# Editing a minibinder against a GGDEF domain-containing protein

The binder covered an exposed β-strand and the helical surface beside it on its target, a GGDEF domain-containing protein from Desulfobacterales. This patch offered backbone groups for strand pairing, along with a mix of aromatic and charged side chains.

Target sequence, possibly a single domain of the protein: MREKREKPNTCIHTPVSFKVLIEQERARVHRSGHHFTLLLFRLANSDALEEDLHKILFPTIMRRIRKIDQLGLYDENHIGLLLPHTAVEGARKLADELYRIVPIGEHVETSEFYVYP

Starting minibinder, 92 residues: QPSERVIVIYYKKNKEKLRQLYALAIEAKNAGKNVIVELAVKNKKGKIKRFSQPVTESGASAEITASDESDEEVSDEELDRVLDQMIEALSQ

Co-folded model of the target and the binder:
């Protein structure tokens, strides 16, 4: 019986994998004409960040994003969300939700929105 | 090709880091992007007030707009500090 072994931790991409997904989505947008938004969170450096990241931030994000959304590590200081079919206003609502959640909001220094095309 | 849009929201109160953020935003504007910088402040009810500044090629001339606010609890001191930071970004 393997149905109960659902493992969502494969939803957190490495920086290399995440950048490949971004390029794939850019190609898709060129063909289909839909929008996507790349949302990057710059994280405040703290000793508690790593534990809060794994135990609180990532699980909370995963509960709030759609199946087609992608979560990844963008670089050493940023986590990223690739949000297909999402205009900046939808991405802003998600960032606002996360900012309101303590302690998540305490770890976020900036949110950056890159809108494609 | 449509212009790329960039929005950067700052959640903290450190003026030197905000200056660094504006420097990067101006660099992106000079590269042809449409750039907005915002400061976001939560009130006690969890409502978010934003102060938004479009970045121009001159770096200084756009007016700062504030979002609709909740009807309370945003400190005047915090607003004054936010305005000072935005004014500094416009001081060119």

All structures and binding effects here were predicted by a model, and experiments might show something different. Each mutant was compared with the baseline, the best design up to that point.

## 1. K42L

Lys42, on the binder's second strand, hydrogen-bonded to the backbone of target Tyr99 and lay against Tyr99 and Arg100. Computed binding went down sharply with leucine, which touched only Tyr99. A short, nonpolar side chain cannot donate a hydrogen bond, and losing that bond together with the Arg100 contact probably contributed.

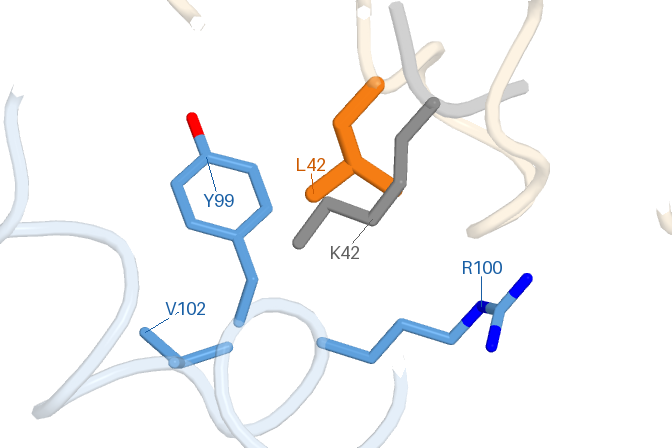
K42L, with the old side chain in gray, the new one in orange, and target Tyr99, Arg100 and Val102 in blue. The close-ups each come from a single predicted structure, whose polar contacts are dashed; only those that persist from model to model count as bonds in the text.

## 2. Y11Q

The binder's loop residue Tyr11 rested on target Tyr99, Val108, Thr110 and Ser111, hydrogen-bonded to Ser111 and paired its backbone with Glu109. Predicted affinity was about the same with glutamine. The new residue made no lasting contact, but binder Arg5 gained a salt bridge to target Glu112 and a hydrogen bond to Tyr114, which may have compensated.

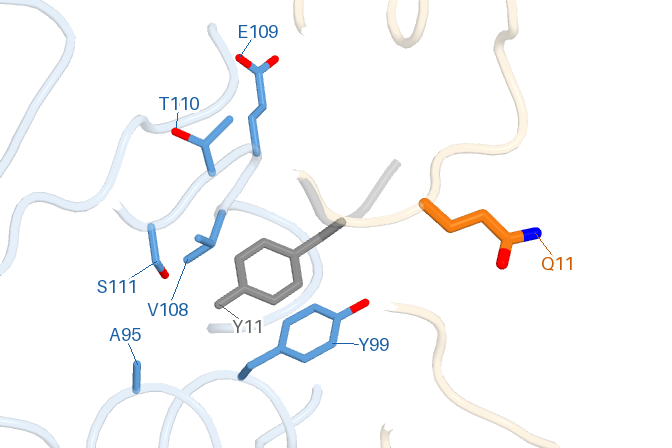
Y11Q beside target Tyr99 and Val108 through Ser111.

## 3. K42R

Arginine preserved the charge of binder Lys42, which contacted target Tyr99 and Arg100. Computed binding held steady. The arginine left Arg100 but still touched Tyr99 and bonded to its backbone, suggesting that another long hydrogen-bond donor could serve in this setting.

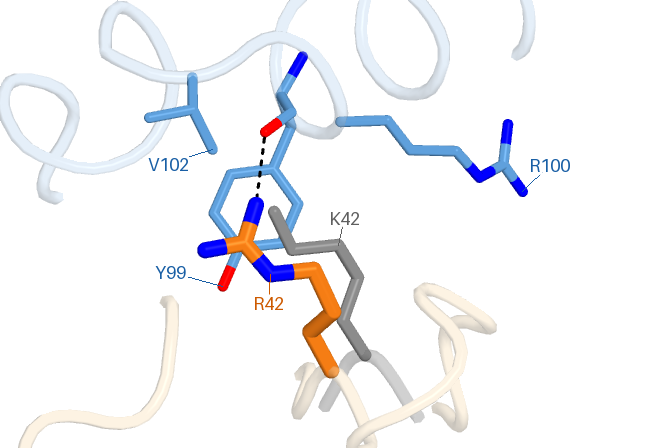
K42R near target Tyr99, Arg100 and Val102.

## 4. R5N

On the binder's first strand, Arg5 lay against target Val115 and shared a backbone hydrogen bond with it. The edit was computed to be roughly neutral. Asparagine touched target Tyr114 instead, so the long, charged side chain appeared dispensable.

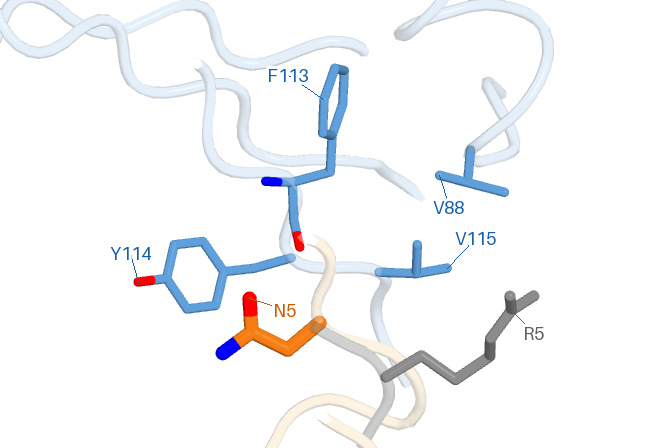
R5N with target Val88, Phe113, Tyr114 and Val115.

## 5. Y11R

This mutant put a positive charge in place of binder Tyr11, which sat against target Tyr99 and the stretch from Val108 to Ser111. Predicted affinity hardly moved. Like glutamine, arginine found no stable partner, while binder Arg5 again engaged target Glu112 and Tyr114, perhaps offsetting the loss.

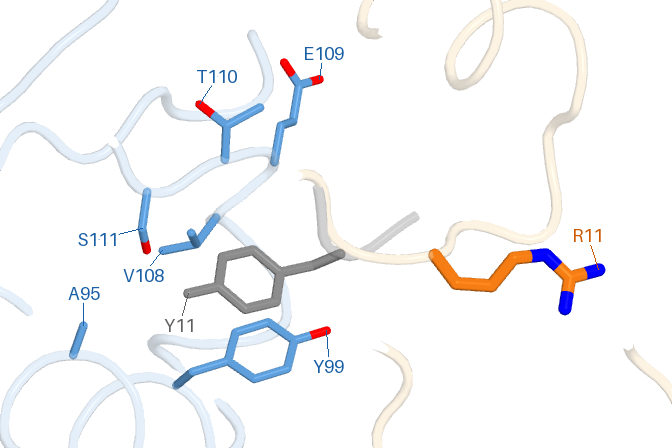
Y11R near target Ala95, Tyr99 and Val108 through Ser111.

## 6. K12T

From a binder loop, Lys12 hydrogen-bonded to the backbone of target Glu106 and leaned on Glu109. Predicted affinity was lower with threonine, which maintained neither contact. Its short side chain probably could not span the gap to this acidic part of the target.

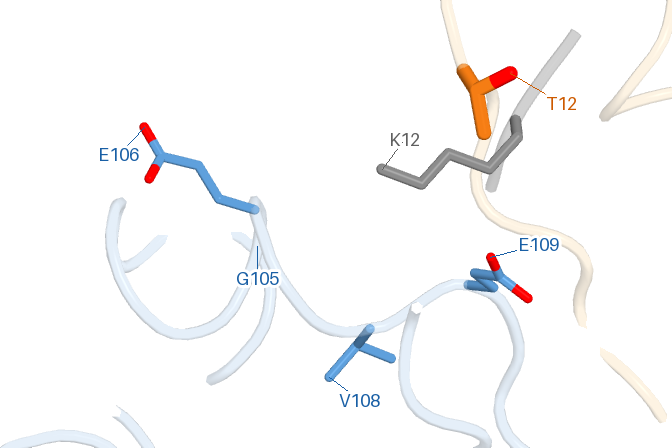
K12T with target Gly105, Glu106, Val108 and Glu109.

## 7. E38R

Glu38, on the binder's second strand, formed a salt bridge with target Arg92. Reversing its charge was computed to be strongly unfavorable. The mutant could not be placed reliably on the target, so its contacts were unknown. Repulsion was a plausible cause, since the edit added a positive charge where binder Arg50 already lay close to target Arg92.

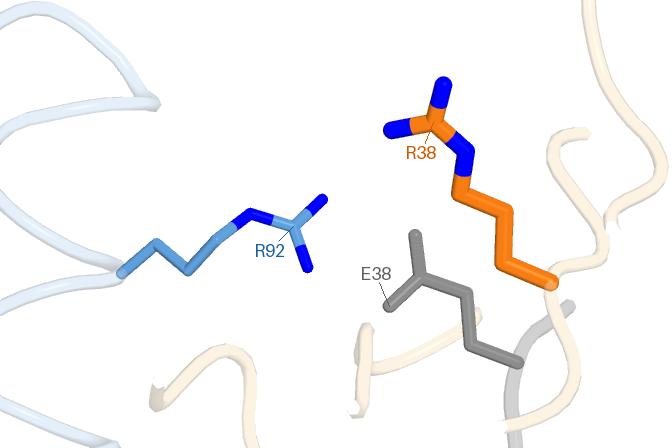
E38R superimposed on the baseline's pose, beside target Arg92.

## 8. I9V

Ile9, on the binder's first strand, paired its backbone with target Ser111 and rested against Phe113. Trimming it to valine left computed binding essentially unchanged. Both interactions survived, so the smaller β-branched side chain apparently covered the aromatic ring well enough.

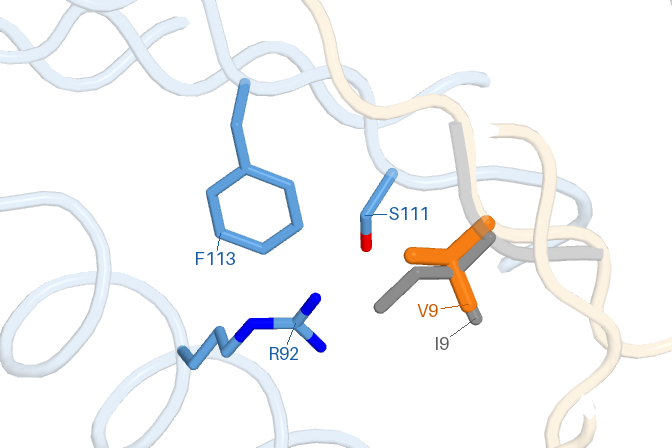
I9V with target Arg92, Ser111 and Phe113.

## 9. K42Y

An aromatic ring replaced binder Lys42, which had bonded to the backbone of target Tyr99 and touched Tyr99 and Arg100. Predicted affinity stayed near that of the baseline. Tyrosine still lay against both residues and hydrogen-bonded to target Asp96 instead. Unlike leucine, it combined packing with a polar bond, which may have mattered more than charge.

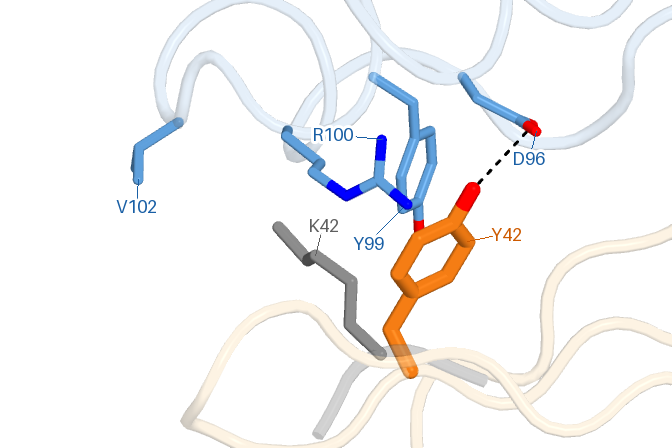
K42Y among target Asp96, Tyr99, Arg100 and Val102.

## 10. Y11E

Here a negative charge replaced binder Tyr11, the neighbor of target Tyr99 and Val108 through Ser111. There was little change in computed binding. Glutamate only grazed Tyr99, and binder Arg5 once more picked up target Glu112 and Tyr114. With neutral, positive and negative replacements all tolerated, the tyrosine seemed less important than its contacts suggested.

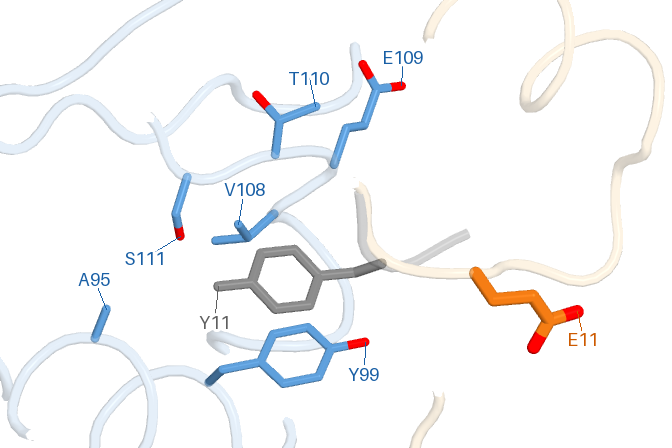
Y11E beside target Tyr99 and Val108 through Ser111.

## 11. V41P

Val41, on the binder's second strand, made only glancing contact with target Tyr99. With proline, predicted affinity was far lower, and no dependable model of the complex emerged. Proline lacks a backbone NH and restricts the chain's geometry, so it may have distorted the strand carrying binder Glu38 and Lys42.

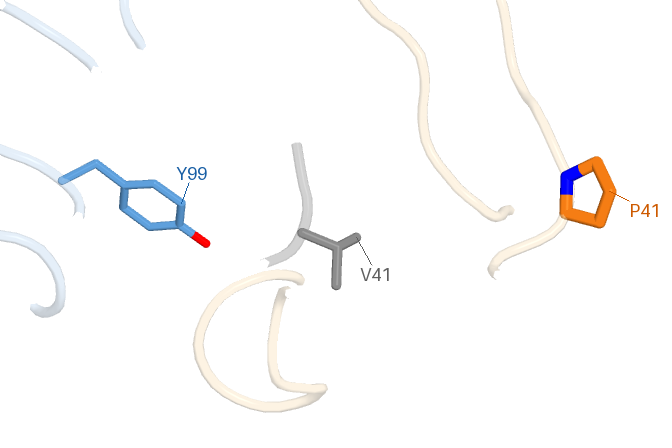
V41P overlaid on the baseline's pose, near target Tyr99.

## 12. I36T

Ile36, also on the binder's second strand, had no persistent contact with the target. Computed binding went up with threonine, and this mutant became the baseline. Thr36 did not engage the target either, and binder Lys12 lost its bond to target Glu106, so the contacts did not explain the gain.

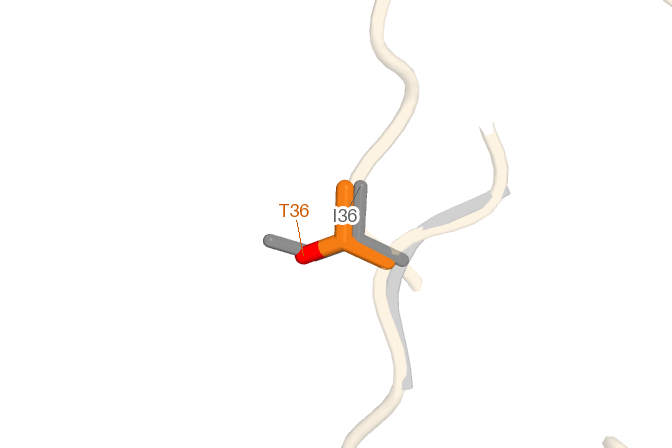
I36T, with no target residue near enough to be drawn.

## 13. V41F

With Thr36 carried forward, phenylalanine replaced binder Val41, which just brushed target Tyr99. The edit was computed to make little difference. The ring formed no lasting contact with the target. Phenylalanine retains a normal strand backbone, so its acceptance supported the idea that proline had disturbed the binder's own structure.

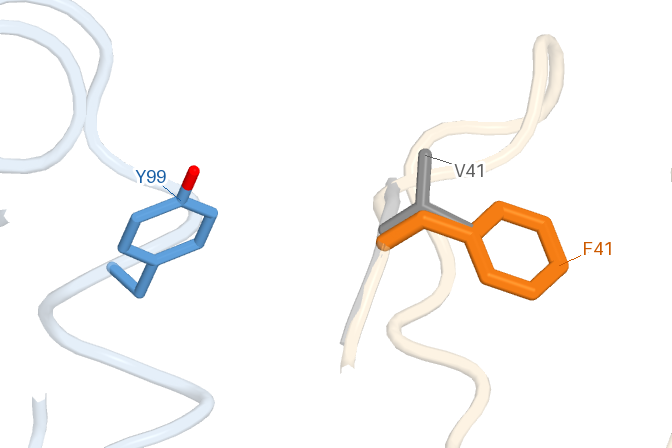
V41F near target Tyr99.

## 14. V8T

In the model of this baseline, Val8 on the binder's first strand paired its backbone with target Ser111 and touched Phe113. Ile9 had filled that role in the starting binder, so the modelled pairing had slid by one residue. The edit to threonine was computed to be favorable, and it joined I36T in the baseline.

Thr8 kept the backbone bond but gave up Phe113. Elsewhere, binder Tyr22 settled against target Arg42 and Thr110 and hydrogen-bonded to His78, while binder Lys12, Lys17 and Leu21 lost contacts with target Glu109. Threonine suits strands much as valine does, and the benefit may have come from this wider rearrangement.

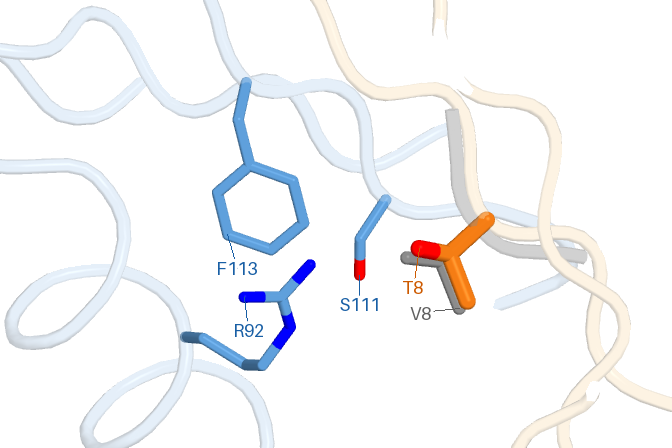
V8T with target Arg92, Ser111 and Phe113.

## 15. K15Y

Lys15, in a binder loop, scarcely reached target Glu109. Predicted affinity was similar with tyrosine, and the edit was not kept. Tyr15 lay against Glu109 and hydrogen-bonded to it, but binder Lys42 lost contact with target Arg100, possibly cancelling any benefit.

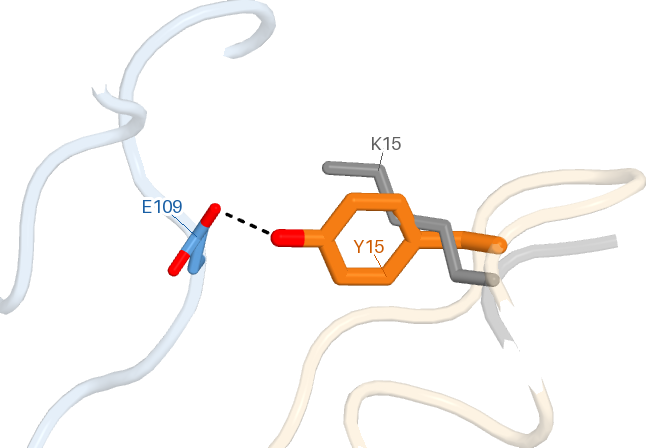
K15Y beside target Glu109.

## 16. K42R

In the baseline carrying Thr8 and Thr36, binder Lys42 still bonded to the backbone of target Tyr99 and touched Tyr99 and Arg100. This time, computed binding went down with arginine. It touched both residues but lacked the hydrogen bond it had made in mutant 3, and binder Tyr22 lost its contacts with target Arg42, His78 and Thr110. Either loss could explain why a previously tolerated edit now carried a cost.

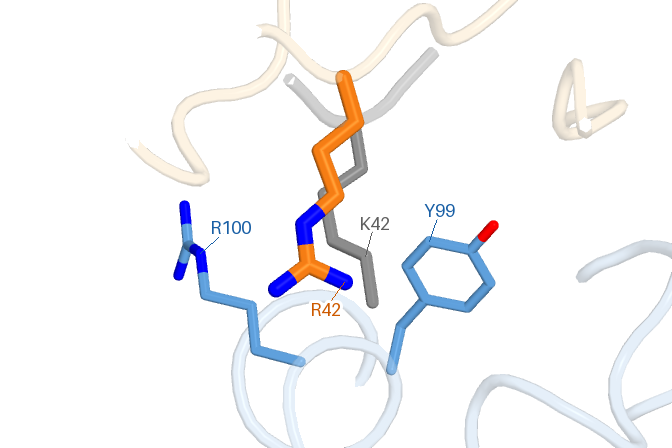
K42R with target Tyr99 and Arg100.

## The final design and what the target wants

The best design combined I36T and V8T. Its predicted affinity was higher than that of the starting design, and its interface was modelled with confidence.

Final sequence: QPSERVITIYYKKNKEKLRQLYALAIEAKNAGKNVTVELAVKNKKGKIKRFSQPVTESGASAEITASDESDEEVSDEELDRVLDQMIEALSQ

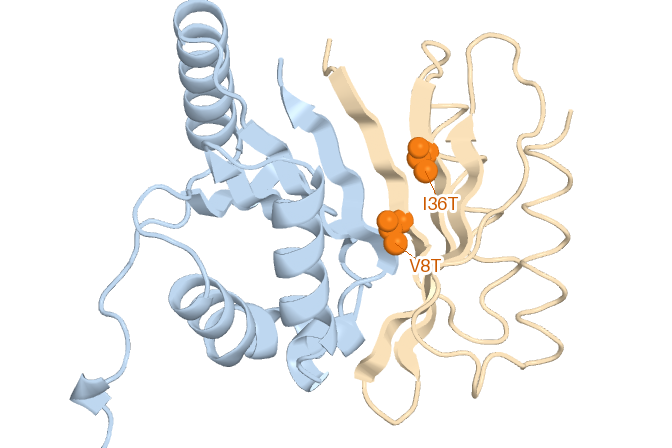
The final complex, with the target in pale blue, the binder in pale orange, and the side chains changed by V8T and I36T as orange spheres.

The predictions favored a binder strand running along the target's exposed strand. In the final model, the backbones of binder Ser3, Glu4, Val6, Thr8 and Tyr10 paired with the target from Pro117 back to Glu109. Binder Tyr10 occupied the site first held by Tyr11, and Tyr22 reached target Arg42, His78, Thr110 and Glu112, although neither Tyr10 nor Tyr22 was tested by an edit. Small, polar threonine was preferred to the original hydrophobic residues at binder positions 8 and 36, without making new target contacts of its own.

Over the target's helix, the predictions favored acidic Glu38 on the binder opposite target Arg92, with the unedited binder residues Ile48 and Arg50 covering the surface nearby. Binder position 42 did best with a side chain that both rested on target Tyr99 and could donate a hydrogen bond, with lysine the safest choice. That bond alone was not decisive, since mutants 2 and 5 lost it at no net predicted cost. At binder position 12, long-reaching lysine was preferred, whereas positions 5, 9, 11 and 15 tolerated the replacements tried in their respective baselines.

The edits to avoid, by these predictions, were charge reversal at binder position 38, proline in the strand at 41, threonine at 12 and leucine at 42, as well as arginine at 42 once both favored threonines were in place.